# Designing a nanobody against NATD1

The target is NATD1 from Schistocerca: MLRRSARILARTVKPNASTTAIMQFSTDALEVSHDKSVKEFFITLGKERAVLQYDEDACGVVDLLHTEVPSIFQGKGVGRILAKAAFDYVHNNELKMKLTCDYLQKAIDSFPEYKKIVVN

The starting nanobody, numbered sequentially along its chain: QVQLQESGGGLVQAGGSLRLSCAASGSVGRIFRYGWYRQAPGKQRELLASILGRSRTKYADSVKDRFTISRDNAKNTVYLQINSLKPEDTAVYYCNSGVSGSSGGSEEYWGQGTQVTVSS

Folding the sequences together gives this model.
């Protein structure tokens, strides 16, 4: 319970003597990086990394393949932040997307405005 | 949930070639990655090649000029073309798949393996 974590740009909270400290963890300031050369969106989380991997076909369809969030950060909204970044990218570039990733098939329900760009 | 079945192994003379096949069944639409591994007697299993999505491949340095991974989505089958075979390529070859989990992780599935024996 005593550890630190990083990346607290516009947020944070945290305190305590040792150990103790699974603390309030906020995602408000997490920044998503997008590396088009390796076709990934990612968030650096201390020594850990959350990532969303995709591929593109020649027809302009982005296949959102897999989301990996380190187990200690699961359930804290990190995947939703990655999903939004990926969905925004597809929408803003006037592309379509396929949701191979099971997590993203659930996450799209929180972004109903983007359902229209999903293809099968 | 995903079943993998390898085929195409056998006895071959040094310098020869084989094409290994891995047929996937079950929840194949959730597979985001395939890999080929091998394990020789007394050695650890080693990753030879992987394919992420439709076309993003990686190879171990020891085989990258001789082995080629590919896939046929219509048949849900991934292949490993193994050329210029040497006696040291003798091993059981395994197909592996990664399937995205709904909570931001992944599950791995393995085939039973196919024996490749290279005679001098």
């Amino acid at each position: 319970m005593l550890r630190r974590s990083a990346r607290i740009l516009a947020r944070t909270v945290k305190p305590n003597a040792s150990t103790t400290a699974i603390m309030q963890f906020s995602t408000d300031a997490l920044e998503v990086s997008h590396d088009k050369s390796v076709k990934e969106f990612f968030i650096t989380l201390g020594k850990e990394r959350a990532v969303l991997q995709y591929d593109e076909d020649a027809c302009g369809v982005v296949d959102l393949l897999h989301t990996e969030v380190p187990s200690i950060f699961q359930g804290k909204g990190v995947g939703r932040i990655l999903a939004k970044a990926a969905f925004d990218y597809v929408h803003n570039n006037e592309l379509k997307m396929k949701l191979t990733c099971d997590y993203l098939q659930k996450a799209i329900d929180s972004f109903p405005e983007y359902k229209k760009i999903v293809v099968n | 949930q995903v079943q993998l079945q390898e085929s195409g192994g056998g006895l071959v003379q040094a310098g020869g070639s084989l094409r290994l096949s891995c047929a996937a069944s079950g929840s194949v639409g959730r597979i985001f990655r395939y890999g080929w591994y091998r394990q020789a007697p007394g050695k650890q299993r080693e990753l030879l090649a992987s394919i992420l999505g439709r076309s993003r491949t990686k190879y171990a340095d020891s085989v990258k000029d001789r082995f080629t991974i590919s896939r046929d989505n219509a048949k849900n089958t991934v292949y490993l073309q193994i050329n210029s075979l040497k006696p040291e390529d003798t091993a059981v070859y395994y197909c592996n798949s990664g399937v995205s989990g709904s909570s931001g992780g992944s599950e791995e599935y393995w085939g039973q393996g196919t024996q490749v024996t290279v005679s001098s």

All structures and effects on binding here are computed predictions, not measurements.

## Across the three binding loops

Problem: Gly53Arg in the binder's CDR2: keep or toss, going by predicted binding?

Solution: Toss; predicted binding worsens greatly. Gly53 only grazes the target's Asp55 and Leu65, yet with arginine there is no reliable model of the complex. The position may lack room for a side chain or need glycine's backbone flexibility.

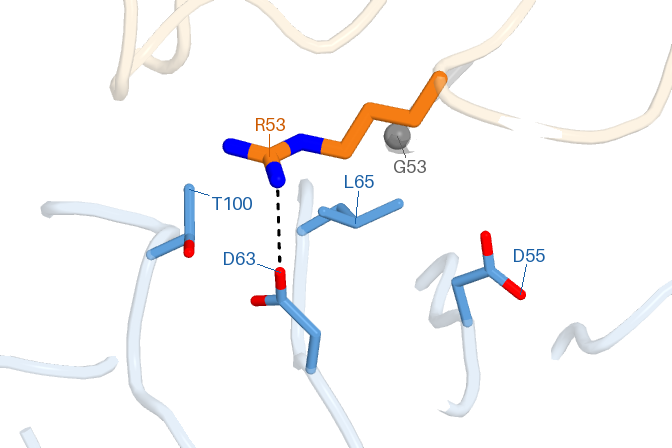
Gly53Arg, with the old residue in gray, the new in orange, and the target's Asp55, Asp63, Leu65 and Thr100 in blue. Only one of the repeated predictions is pictured each time, with dashes for its possible hydrogen bonds; the text follows the consensus of the predictions, so the two can differ.

Problem: Estimate whether Gly101Leu in CDR3 improves, impairs or maintains binding.

Solution: It likely maintains predicted binding. Leucine, like glycine, only brushes the target's Asp102 and Tyr103, so the extra bulk finds little to grip. The starting design remains the current lead.

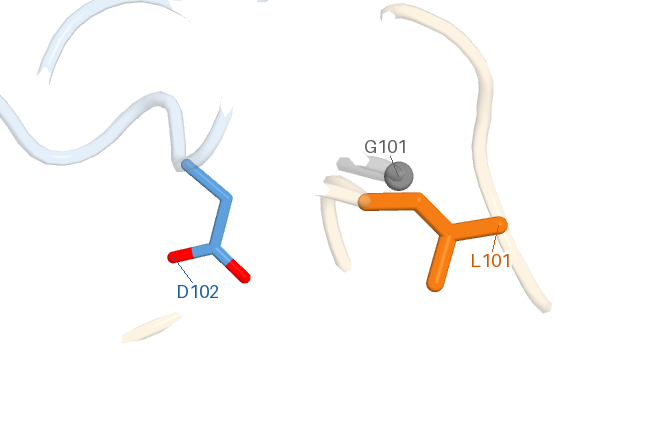
Gly101Leu beside the target's Asp102.

Problem: In what direction, if any, would Ile31Leu in CDR1 move predicted binding?

Solution: Downward, so it is dropped. Ile31 has only marginal contact with the target's Thr100, but the leucine variant cannot be placed with confidence. The contacts do not explain this; isoleucine's branching may help shape the loop.

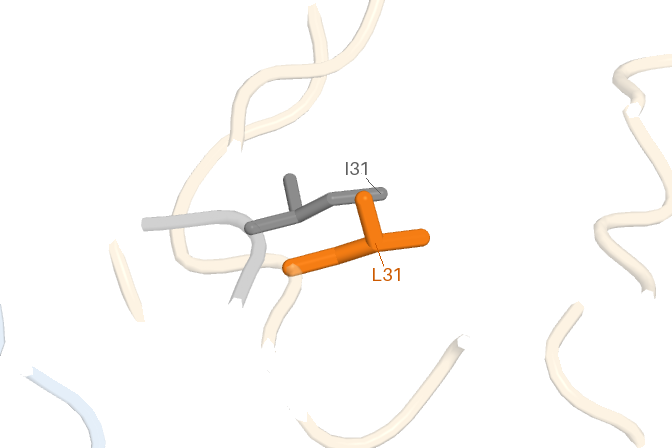
Ile31Leu, with no target residue close enough to be drawn.

Problem: What is the expected binding outcome of Ser100Ala in CDR3?

Solution: Much weaker binding is expected, and serine stays. Ser100 hydrogen-bonds to the target's His66 and Leu65 backbone and rests against its Cys101. Alanine lacks only the hydroxyl, yet yields no dependable complex, suggesting that this small polar group anchors the loop.

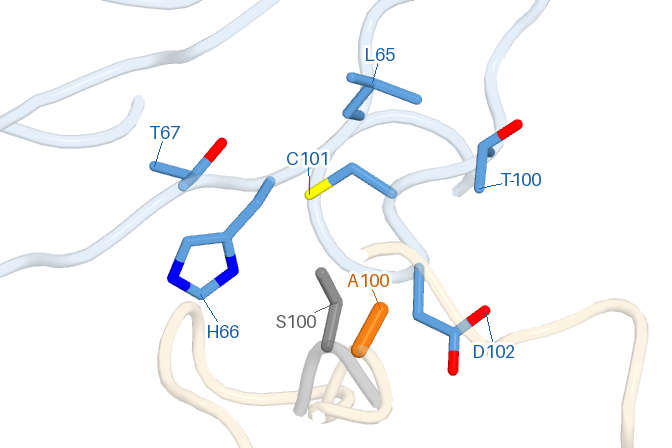
Ser100Ala among the target's Leu65, His66, Cys101 and Asp102.

Problem: Say whether Arg56Ala in CDR2 hurts or helps predicted binding.

Solution: It hurts and is discarded. Arg56 hydrogen-bonds to the backbone of the target's Val38 and Tyr54 and lies against its Lys39 and Asp55. With alanine, the binder's placement becomes uncertain, probably because a methyl group has neither arginine's reach nor its hydrogen-bond donors.

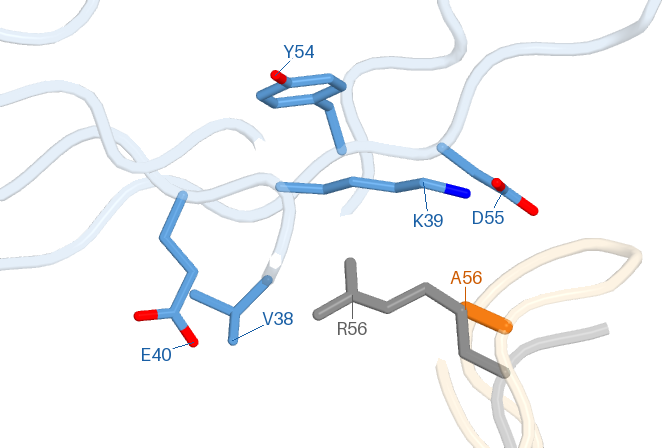
Arg56Ala near the target's Val38, Lys39, Glu40, Tyr54 and Asp55.

## CDR2 and the target's strands

Problem: Gly53Ser: keep or toss, as far as predicted binding goes?

Solution: Toss; predicted binding falls sharply. Glycine's faint contacts with the target's Asp55 and Leu65 give way to no trustworthy complex at all. Since even small, neutral serine does this, arginine's length and charge are unlikely to be the whole explanation for the earlier loss.

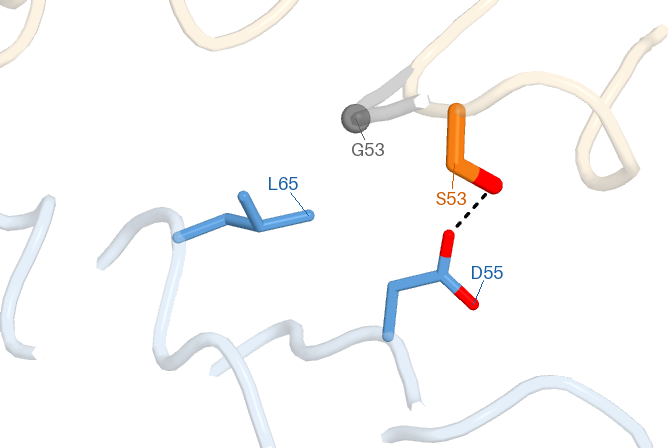
Gly53Ser beside the target's Asp55 and Leu65.

Problem: Estimate whether Gly53Phe improves, impairs or maintains binding.

Solution: It likely impairs predicted binding severely, so glycine stays. An aromatic ring might seem a good partner for the target's nearby Leu65, but no convincing complex emerges. Charged, polar and hydrophobic replacements all fare alike, pointing to a need for glycine itself.

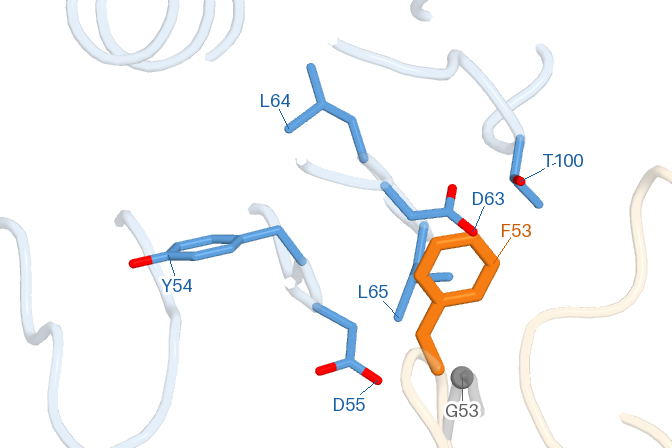
Gly53Phe laid onto the earlier design's pose, near the target's Tyr54, Asp55, Asp63 and Leu65.

Problem: Which way, if at all, would Leu52Asp move predicted binding?

Solution: Steeply downward, and it is dropped. Leu52 sits against the target's Gln53 and Leu65, whereas the aspartate variant has no reliable placement. Trading a nonpolar contact for a charge that is costly to bury is the likely cause.

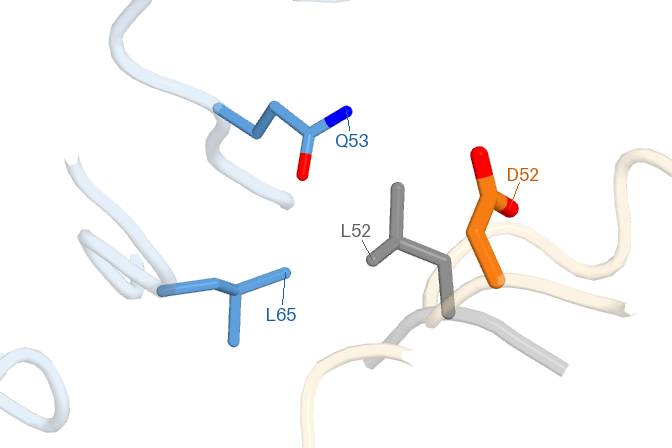
Leu52Asp facing the target's Gln53 and Leu65.

Problem: What binding outcome is expected from Arg54Tyr?

Solution: Improved binding is expected, and this variant becomes the current lead. Arg54 makes only a backbone hydrogen bond to the target's Asp55. Tyrosine keeps it, lies across the target's Asp55, Glu56, Asp57 and Asp63, and hydrogen-bonds to Asp63. The binder's Ser55 also gains hydrogen bonds to the target's Asp55, and its Arg56 gains one to the target's Lys39 backbone, though its Leu52 slips off the target's Leu65. A broad ring with a hydroxyl apparently suits this acidic patch better than a flexible positive charge.

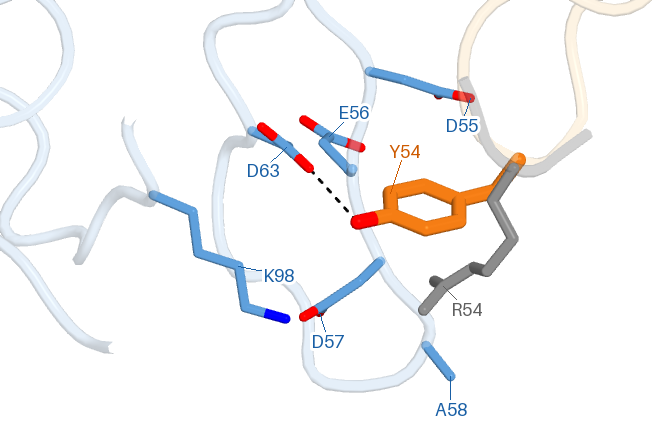
Arg54Tyr against the target's Asp55, Glu56, Asp57 and Asp63.

Problem: Say whether Tyr54His+Ser55Pro hurts or helps predicted binding.

Solution: It hurts badly, so both mutations are discarded. The binder's Tyr54 and Ser55 hold the target's Asp55 and Asp63 through hydrogen bonds, and the variant gives no credible complex. Histidine is shorter than tyrosine, while proline lacks both serine's hydroxyl and a backbone NH. Either could be responsible.

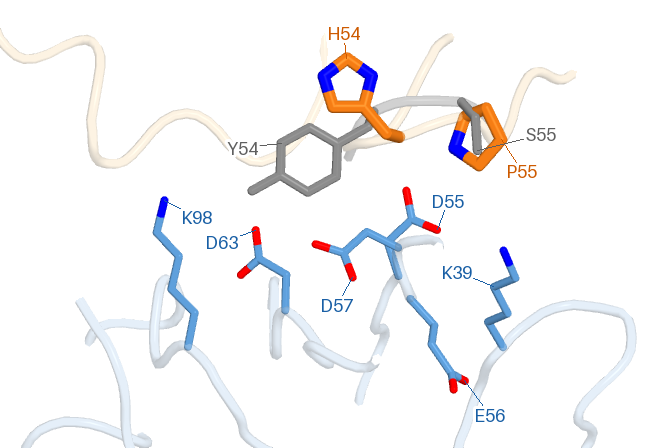
Tyr54His+Ser55Pro near the target's Asp55, Glu56, Asp57 and Asp63.

## CDR1 and CDR3 around the target's His66

Problem: Phe32Leu+Ser106Thr, in CDR1 and CDR3 respectively: keep or toss, by predicted binding?

Solution: Toss; predicted binding is far worse. Phe32 covers the target's Leu65 and His66, while leucine reaches only His66. Ser106 skims the target's His66 and Glu68, and threonine only His66. The binder's Ser100 loses its hydrogen bond to the target's His66 and its contact with Cys101, and the binder's Ser102 leaves the target's Lys106. In return, the binder's Leu52 regains the target's Leu65, and its Ser100 bonds to the target's Asp102 backbone. Reduced coverage around His66 may explain the loss, but neither mutation is tested alone.

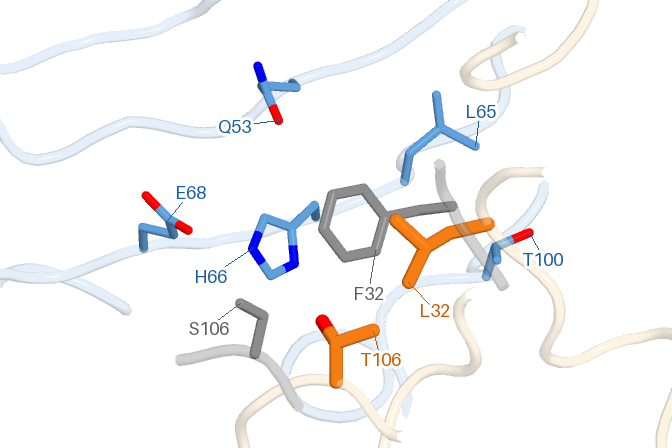
Phe32Leu+Ser106Thr around the target's Leu65, His66 and Glu68.

## CDR3 and the target's loops and helices

Problem: Estimate whether Ser102Pro+Gly104Leu improves, impairs or maintains binding.

Solution: It likely improves predicted binding, and both mutations join the current lead. Gly104 offers just a backbone hydrogen bond to the target's Val69. Leucine preserves it and nestles against the target's Thr67, Val69, Gln74 and Tyr103. At binder position 102, proline contacts the target's Asp102 where serine contacted its Lys106, and the binder's Ser100 loses touch with the target's Cys101. Leucine filling a partly hydrophobic hollow is a plausible benefit, as is proline stiffening the loop, but their shares cannot be separated.

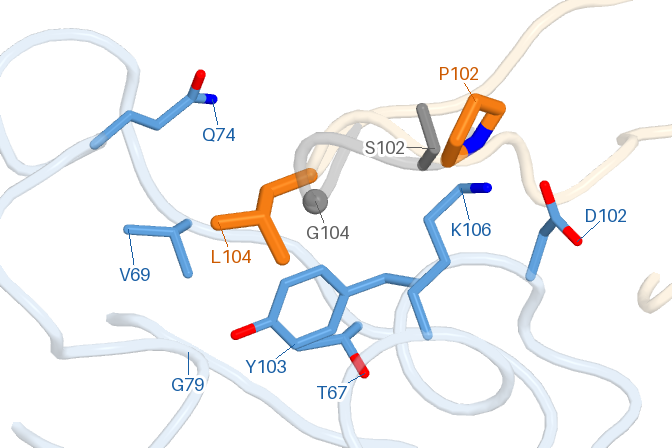
Ser102Pro+Gly104Leu among the target's Thr67, Val69, Gln74, Asp102 and Tyr103.

Problem: In what direction, if any, would Gly105Thr shift predicted binding?

Solution: Upward, so it enters the current lead. Glycine lightly touches the target's His66, Thr67 and Glu68, and threonine adds only a glancing contact with Gln74. The clearer gains lie elsewhere: the binder's Arg30 and Ser100 hydrogen-bond to the backbone of the target's Leu99 and Asp102, respectively, and the binder's Leu52 returns to the target's Leu65. Threonine may act indirectly by steadying the loop.

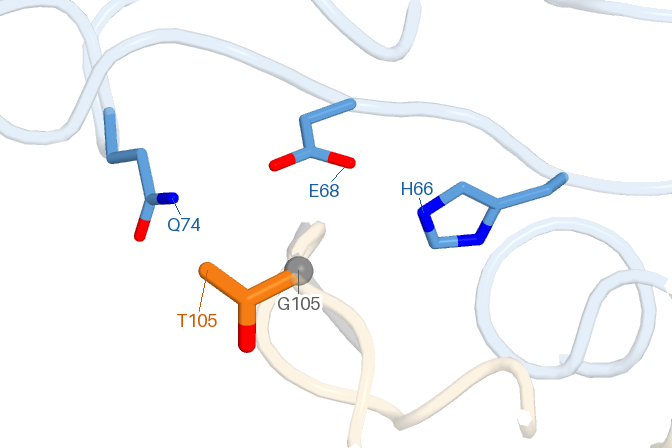
Gly105Thr near the target's His66, Glu68 and Gln74.

Problem: What is the expected binding outcome of Gly101Leu in the current lead?

Solution: Stronger binding is expected, and the mutation is carried forward. Both residues merely brush the target's His66, Asp102 and Tyr103, but the binder's Leu104 now also reaches the target's Gly79. The same mutation made little difference in the starting design, so its value seems to depend on context, perhaps through helping to seat the remodelled CDR3.

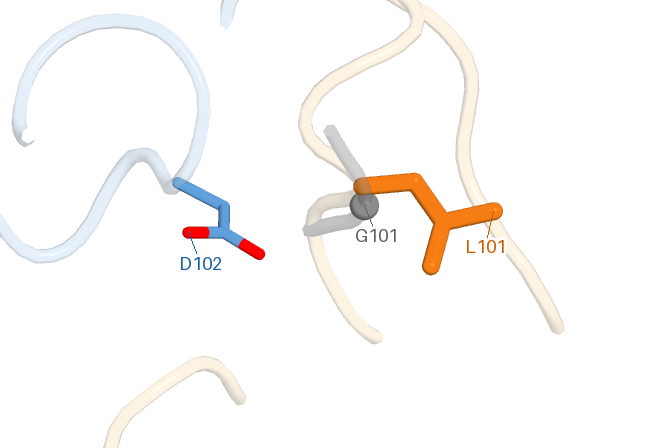
Gly101Leu in the current lead, beside the target's Asp102.

Problem: Say whether Ser100Arg hurts or helps predicted binding.

Solution: It hurts greatly and is dropped. In the current lead, Ser100 fits against the target's His66 and Cys101 and hydrogen-bonds to His66 and the Asp102 backbone. Arginine leaves no dependable model of the complex. Taken with the alanine result, this suggests a tight site that needs a side chain both small and polar.

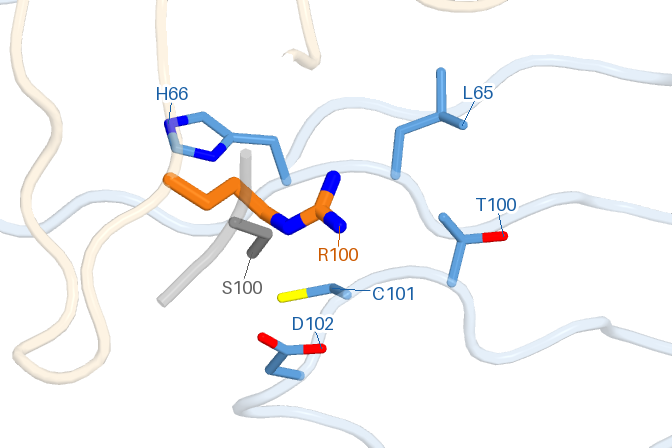
Ser100Arg among the target's Leu65, His66, Cys101 and Asp102.

Problem: Pro102Glu: keep or toss, judging by predicted binding?

Solution: Either; predicted binding is about the same, and the current lead retains proline. Proline simply rests on the target's Asp102. Glutamate forms a salt bridge with the target's Lys106 and a backbone hydrogen bond to Asp102, but also brings its negative charge close to that aspartate. Meanwhile, the binder's Arg30 swaps a hydrogen bond to the target's Thr100 backbone for a salt bridge with Asp102. The gains and costs appear to cancel.

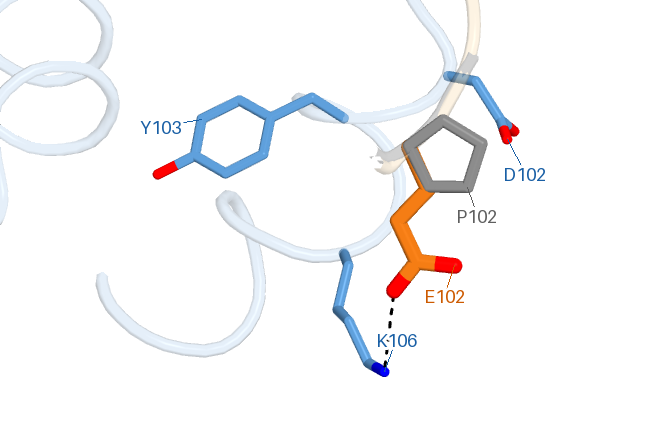
Pro102Glu near the target's Asp102, Tyr103 and Lys106.

Problem: Estimate whether Ser100Asp+Thr105Pro improves, impairs or maintains binding.

Solution: It likely impairs predicted binding heavily, and neither mutation is kept. Aspartate retains serine's contacts with the target's His66 and Cys101, but presses against Asp102 without the hydrogen bond to its backbone. Proline loses threonine's light contacts with the target. The binder's Ser103 lets go of the target's Gln74, and its Arg30 loses a hydrogen bond to the target's Thr100 and contact with Gln105, while gaining a salt bridge to Asp102. Charge repulsion, a distorted loop or both could be at work.

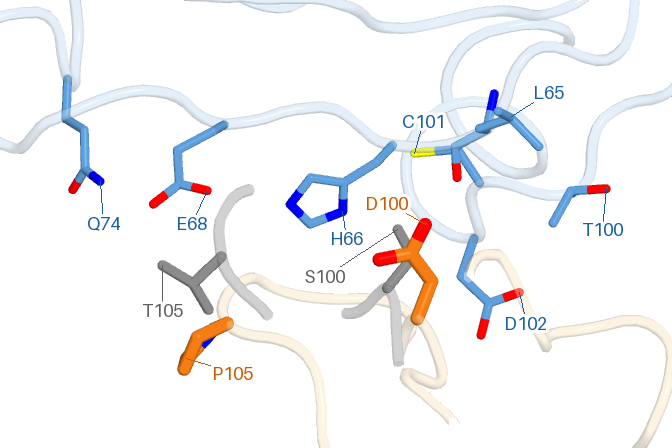
Ser100Asp+Thr105Pro near the target's His66, Glu68, Gln74, Cys101 and Asp102.

## The whole interface

The best design carries Arg54Tyr+Gly101Leu+Ser102Pro+Gly104Leu+Gly105Thr. It is predicted to bind far better than the starting design, with a confidently modelled interface.

Its sequence is: QVQLQESGGGLVQAGGSLRLSCAASGSVGRIFRYGWYRQAPGKQRELLASILGYSRTKYADSVKDRFTISRDNAKNTVYLQINSLKPEDTAVYYCNSGVSLPSLTSEEYWGQGTQVTVSS

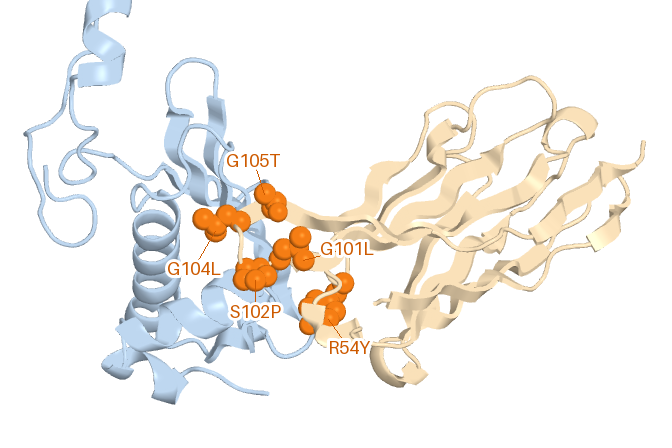
The final complex, with the target in pale blue, the binder in pale orange and the side chains that differ from the start as orange spheres.

In CDR2, the predictions favor nonpolar Leu52 against the target's Gln53 and Leu65, glycine at 53, and tyrosine at 54 to cover the acidic patch and bond to the target's Asp63. The binder's Ser55 adds hydrogen bonds to the target's Asp55, and its long, positive Arg56 reaches the target's backbone and Glu40.

In CDR3, they favor a small hydroxyl at 100, beside the target's His66, and hydrophobic Leu104 among the target's Thr67, Val69, Gly79 and Tyr103, though that leucine is only introduced together with Pro102. Binder position 102 accepts proline or glutamate, while Leu101 and Thr105 seem to help indirectly. In CDR1, the favored design retains Ile31, aromatic Phe32 over the target's Leu65 and His66, and Arg30 against the target's Thr100, Asp102 and Gln105.

The predictions argue against replacing the binder's Gly53 or Ser100, putting a negative charge at 52, cutting back Arg56, or exchanging Ile31 for leucine. They also disfavor Tyr54His+Ser55Pro, Phe32Leu+Ser106Thr and Ser100Asp+Thr105Pro as pairs.